A binder for this site has to grip an uneven mix of chemistry: loops and strand edges where acidic side chains lie among small nonpolar residues and exposed backbone. Burying such polar groups costs energy unless they find new partners. The target was a fibronectin type III domain-containing protein from the Terrabacteria group, and the binder was an antibody Fv. All structures and binding effects here were predicted by computation, not measured in a laboratory.

Target sequence: MTCRTTSSKRLKKLYSKNRAKLQADSKTESSRKLLPEAPQNLSFTATTDSVTVDWTAVDGATSYKVYRGADKVFYKEVTDPTCVLTDIAPDTPLTVNVTAVNEAGESPMSEIVTHTTAE

Starting antibody: VH: EVQLLESGGGLVQPGGSLRLSCAASGFTSEFDILTWVRQAPGKGLEWVSSIYVILGRTYYADSVKGRFTISRDNSKNTLYLQMNSLRAEDTAVYYCAKDSYYDGSNRALSLWGRGTLVTVSS VL: DIQMTQSPSSLSASVGDRVTITCRASQSVRKYLNWYQQKPGKAPKLLIYAADKLQSGVPSRFSGSGSGTDFTLTISSLQPEDFATYYCQQSYLRPFTFGQGTKLEIK

Numbering runs sequentially along each chain, not by an antibody scheme. Each mutant was made from, and compared with, the best design so far, called the reference.

## VH 31 and VL 93

VH Phe31Ile with VL Leu93Lys left predicted binding essentially unchanged. Isoleucine kept the phenyl ring's contact with target Ala70 but not Thr95. Lysine only grazed target Glu119, where leucine had rested against it and Pro90. These losses seemed tolerable, but the starting design remained the reference.

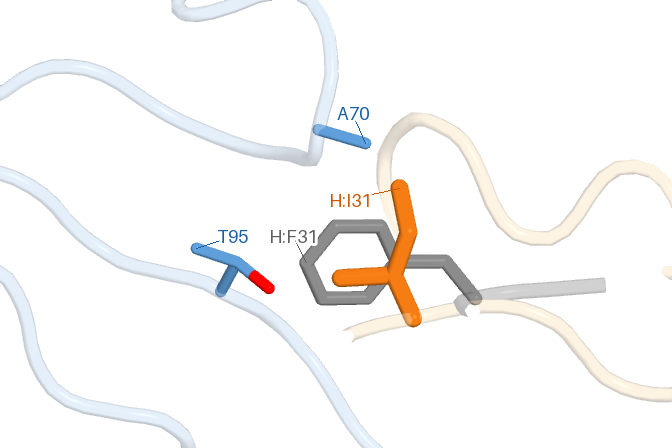
VH Phe31Ile near target Ala70 and Thr95, with the old side chain gray, the new orange and target residues blue. These views use one predicted model apiece and draw its polar contacts as dashes; only those that persist from model to model count as bonds in the text.

## VH 52 and VL 92

Predicted binding was reduced by VH Tyr52Gly with VL Tyr92Ile. Isoleucine still met target Pro90, but glycine gave up the tyrosine's contact with target Pro93, as did nearby VH Leu55. Aromatic rings stack well against proline, so uncovering Pro93 may have been costly.

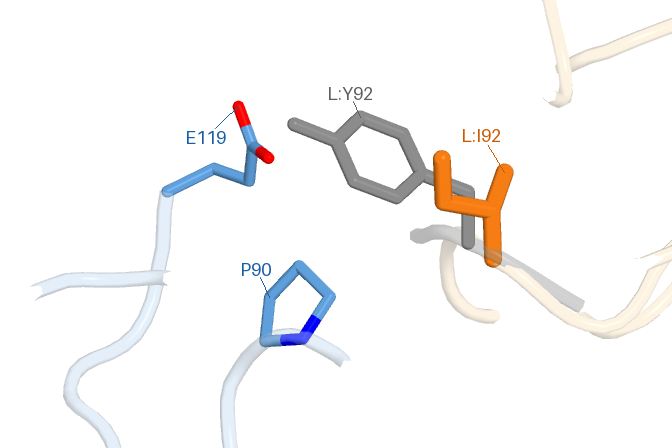
VL Tyr92Ile beside target Pro90 and Glu119.

## VH 30

VH Glu30Arg improved predicted binding. The glutamate in CDR-H1 had no lasting partner, whereas arginine formed a salt bridge with Glu111 on a target strand. Pairing opposite charges apparently outweighed the loss of VL Leu93's contact with target Glu119. This mutant became the reference.

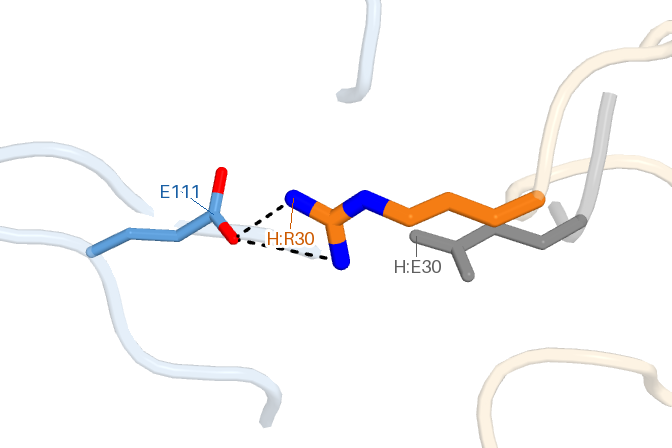
VH Glu30Arg beside target Glu111.

## VH 31 and 103

With VH Phe31Val and Asp103His, predicted binding was sharply reduced. Phe31 had covered target Ala70 and Thr95, and Asp103 had made a backbone hydrogen bond with target Arg68. The mutant could not be placed reliably, so its contacts offered no explanation.

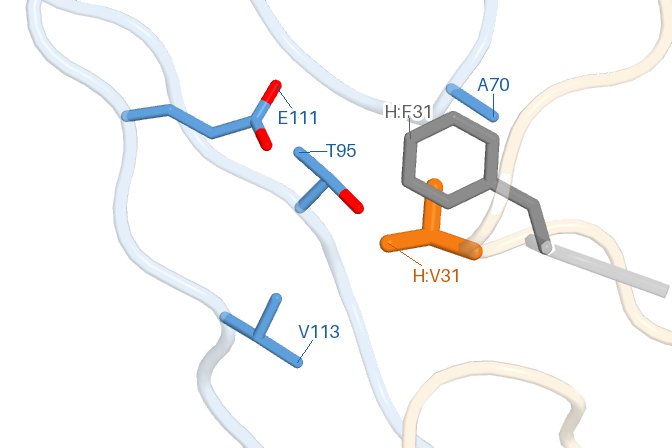
VH Phe31Val with target Ala70, Thr95, Glu111 and Val113.

## VH 101 and 103

VH Tyr101Ser with Asp103Ser greatly reduced predicted binding. These CDR-H3 changes removed a ring lying against target Thr92 and Pro93 and an acid beside target Arg68. Serine offers neither bulk nor charge, but the modelled complex was too uncertain to show what mattered.

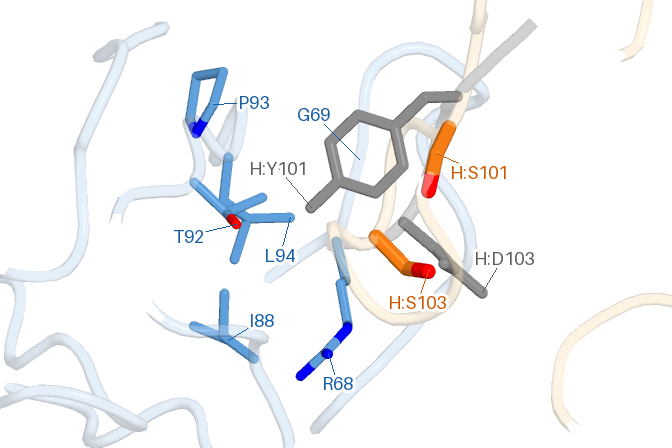
VH Asp103Ser and Tyr101Ser near target Arg68, Thr92 and Pro93.

## VH 30 and 104

Combining VH Arg30Asp and Gly104Ala reduced predicted binding. Aspartate could not maintain the salt bridge to target Glu111. Alanine touched target Ile88, but glycine's main-chain hydrogen bond to target Ala89 vanished, along with the bond from VH Asp103 to target Arg68. Either change could have been responsible.

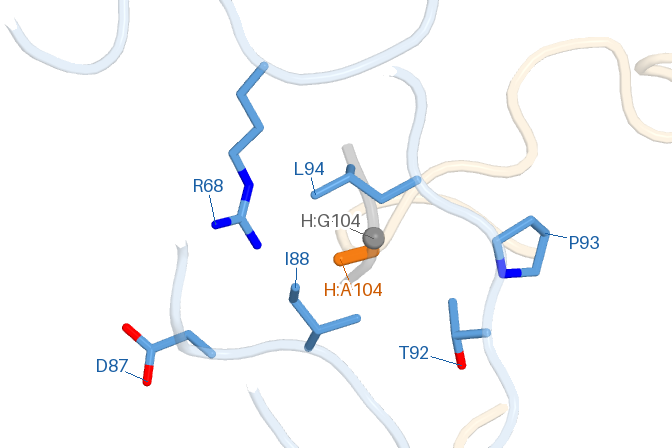
VH Gly104Ala near target Arg68, Ile88 and Thr92.

## VH 104 and VL 92

VH Gly104Met with VL Tyr92Trp gave reduced predicted binding. Tryptophan spread across target Ile88, Ala89 and Pro90 but lacked tyrosine's hydrogen bond to Glu119, while methionine only brushed target Thr92. The antibody moved, and CDR-H3 lost its backbone bonds to target Arg68, Ala70 and Ala89. Extra nonpolar contact seemed a poor exchange.

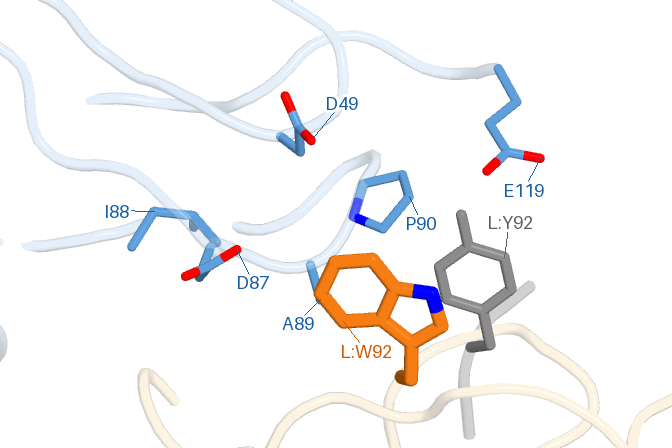
VL Tyr92Trp beside target Ile88, Ala89, Pro90 and Glu119.

## VH 33

Predicted binding was reduced by VH Ile33Tyr. Isoleucine had made no consistent target contact, whereas tyrosine reached target Pro93 and hydrogen-bonded to His115. VH Tyr52 also met His115, but VH Leu55 lost Pro93, suggesting that the ring crowded an occupied patch.

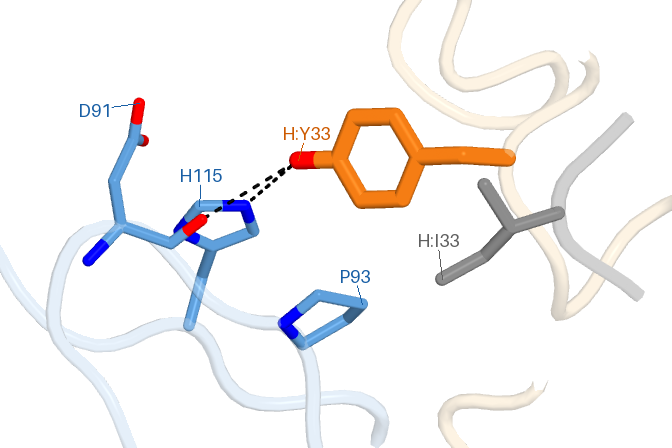
VH Ile33Tyr near target Asp91, Pro93 and His115.

## VH 57 and 106

VH Arg57Lys with Asn106Asp improved predicted binding. Lysine preserved arginine's salt bridge to target Asp91, and neither residue at 106 engaged the target consistently. VH Ile54 gained contact with target Pro93, and VL Leu93 with target Glu119. The benefit may have been indirect and could not be assigned to either change. Both entered the reference.

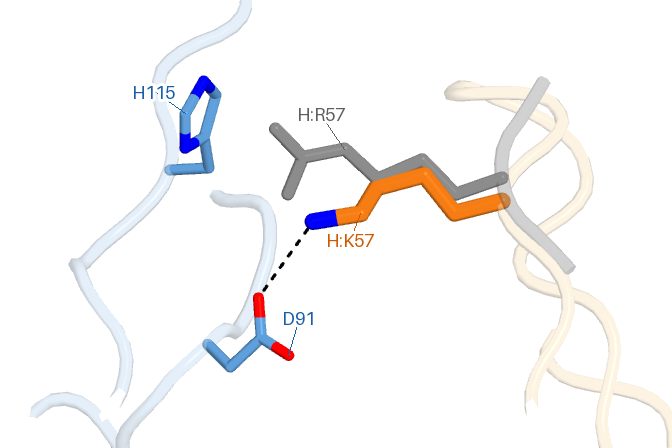
VH Arg57Lys near target Asp91 and His115.

## VH 30 and VL 92

A large reduction in predicted binding followed VH Arg30Ser with VL Tyr92Ile. Serine lost the bridge to target Glu111, and isoleucine kept target Pro90 without the hydrogen bond to Glu119. The antibody settled differently, with VH Lys57 and Tyr59 losing their bonds to target Asp91. The outer polar contacts may have helped align it.

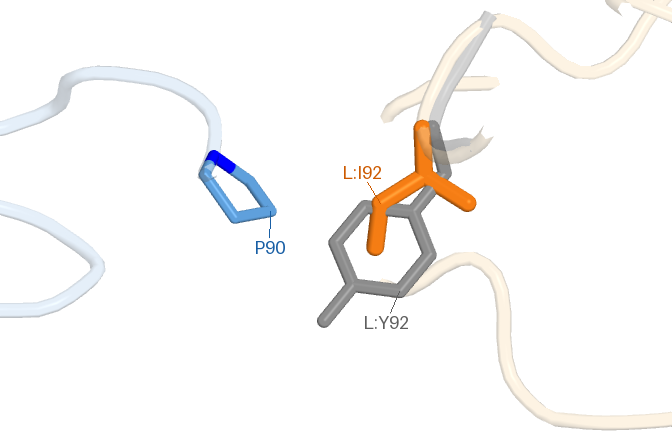
VL Tyr92Ile at target Pro90, with the old binder overlaid on the new pose.

## VH 103 and 104

VH Asp103Glu with Gly104Leu reduced predicted binding severely. Neither newcomer held on to the target, and the backbone bonds to its Arg68 and Ala89 disappeared. The negative charge was preserved, so the likelier problem was fitting larger side chains into this part of CDR-H3.

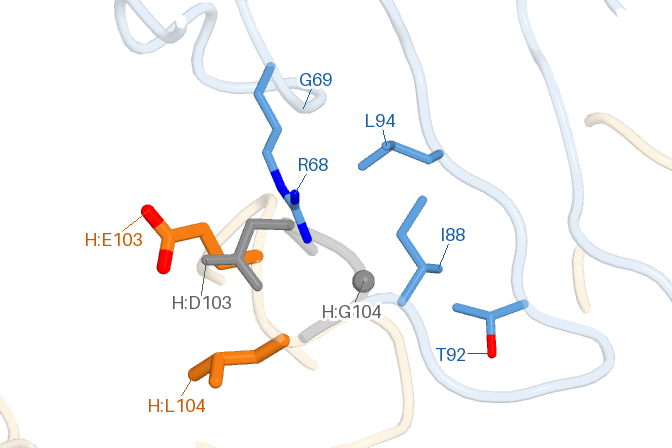
VH Asp103Glu and Gly104Leu near target Arg68, Ile88 and Thr92.

## VH 33 again

On the updated reference, VH Ile33Tyr greatly reduced predicted binding. Unlike isoleucine, the ring reached target Pro93, this time without bonding to His115. VH Ile54 and Leu55 both lost Pro93, and VH Arg107 lost target Ala89, again suggesting that the added bulk displaced useful neighbours.

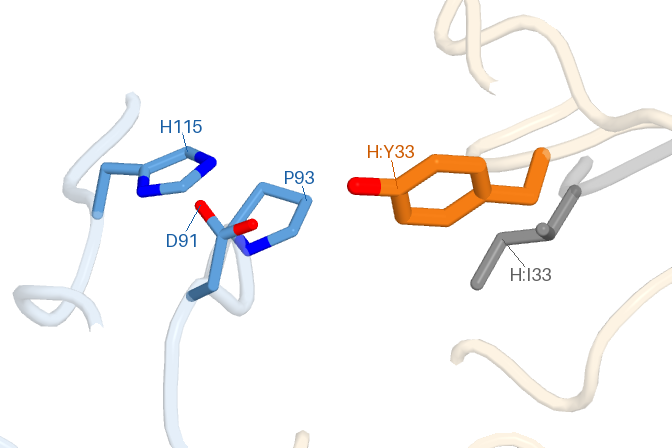
VH Ile33Tyr with target Asp91, Pro93 and His115.

## VH 52 and 105

Predicted binding was much reduced with VH Tyr52Arg and Ser105Glu. Arginine kept target Pro93 and bonded to the Asp91 backbone, while glutamate traded serine's contact with target Asp87 for a salt bridge to Arg68. However, the antibody was repositioned: VH Ile54 left target Pro93 and Val113, and VH Gly104 lost its bond to target Ala89. The new pairings apparently could not compensate.

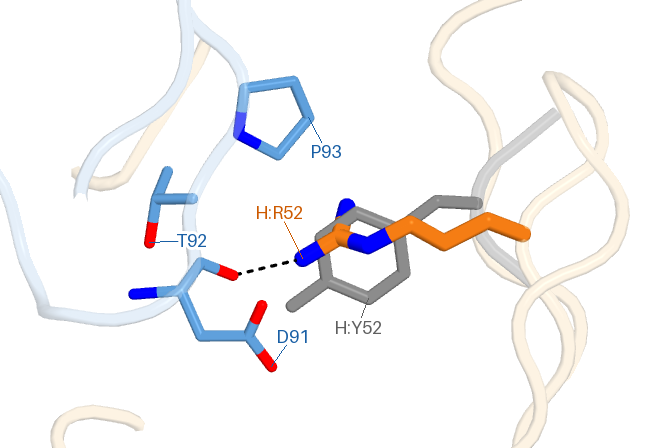
VH Tyr52Arg beside target Asp91, Thr92 and Pro93.

## VH 31 and 107

VH Phe31Leu with Arg107Trp reduced predicted binding. Leucine retained contact with target Ala70 and Thr95. Tryptophan, though, replaced none of arginine's interactions: contact with target Ala89 and hydrogen bonds to Thr92 and the Pro90 backbone. That made position 107 the likelier cause.

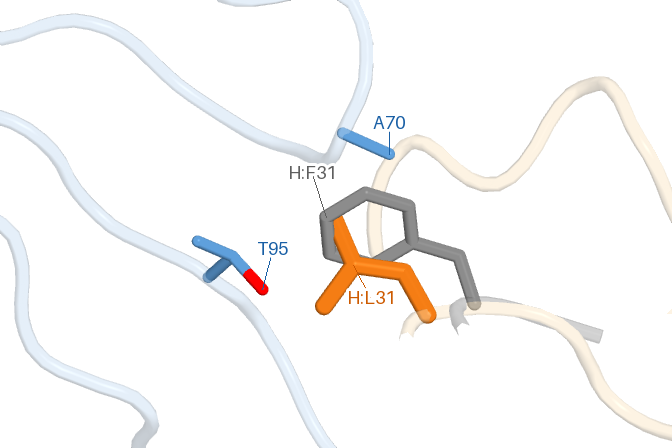
VH Phe31Leu beside target Ala70 and Thr95.

## VH 55 and VL 94

Predicted binding was improved by VH Leu55Ile with VL Arg94Phe. Isoleucine kept target Pro93 but not His115, and phenylalanine surrendered the salt bridge to target Asp91, scarcely reaching it. Meanwhile, VH Tyr52 and Arg107 gained hydrogen bonds to the Asp91 backbone. With VH Lys57 still pairing that acid, VL Arg94 may have been dispensable, although neither change was tested alone. Both were carried forward.

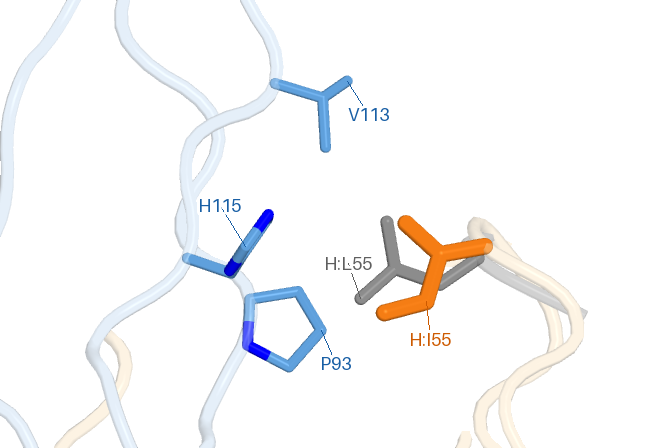
VH Leu55Ile near target Pro93, Val113 and His115.

## VH 102 and VL 92

VH Tyr102Gly with VL Tyr92Glu left predicted binding greatly reduced. Tyr102 had lain against target Ala70 and Asp71, bonding main chain to main chain with Ala70. Tyr92 had covered target Pro90 and bonded to Glu119. Glycine could loosen the loop and glutamate could repel Glu119, but no dependable structure emerged to check either idea.

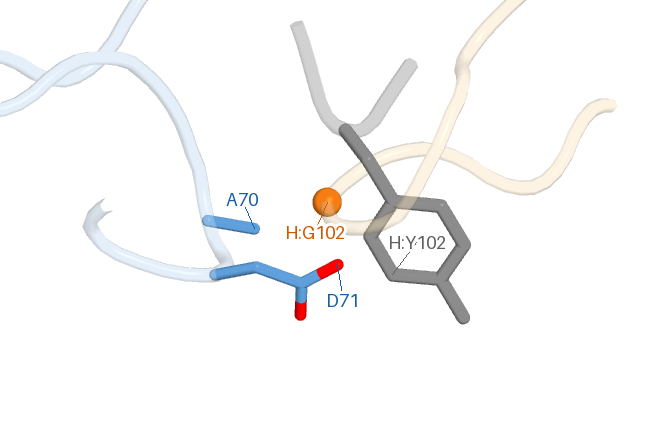
VH Tyr102Gly near target Ala70 and Asp71, with the mutant overlaid on the earlier design's pose.

## What the predictions favor

The best design carried VH Glu30Arg, Leu55Ile, Arg57Lys and Asn106Asp, plus VL Arg94Phe. Its predicted binding was greatly improved over the start, and its interface was modelled with confidence.

Final antibody: VH: EVQLLESGGGLVQPGGSLRLSCAASGFTSRFDILTWVRQAPGKGLEWVSSIYVIIGKTYYADSVKGRFTISRDNSKNTLYLQMNSLRAEDTAVYYCAKDSYYDGSDRALSLWGRGTLVTVSS VL: DIQMTQSPSSLSASVGDRVTITCRASQSVRKYLNWYQQKPGKAPKLLIYAADKLQSGVPSRFSGSGSGTDFTLTISSLQPEDFATYYCQQSYLFPFTFGQGTKLEIK

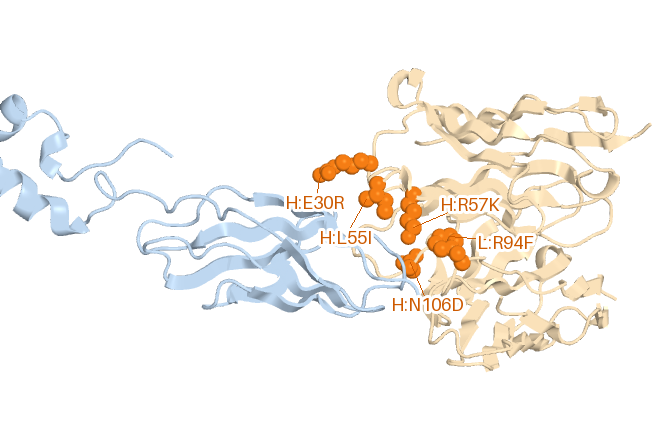
The final complex, with the target pale blue, the binder pale orange and side chains differing from the start as orange spheres.

The predictions favored positive charges facing the target's acids: VH Arg30 at Glu111, the only gain traced to a single change, and VH Lys57 at Asp91. VL Arg30 also paired with target Asp49, though it was never varied.

Around the target's Ala89 to Pro93 stretch, they favored hydrogen-bond donors from VH Tyr52, Tyr59 and Arg107, with nonpolar cover from VH Tyr52, Ile54, Ile55 and Tyr101. VL Tyr92 supplied a ring for target Pro90 and a hydroxyl for Glu119, while VH 31 suited a sizeable hydrophobic residue near target Ala70. In CDR-H3, the predictions favored keeping Tyr102, Asp103 and Gly104, which made backbone bonds with target Ala70, Arg68 and Ala89, although the evidence came from paired changes.

They argued against tyrosine at VH 33, side chains at VH 104, and new contacts bought by disturbing those backbone bonds or the cover over target Pro93.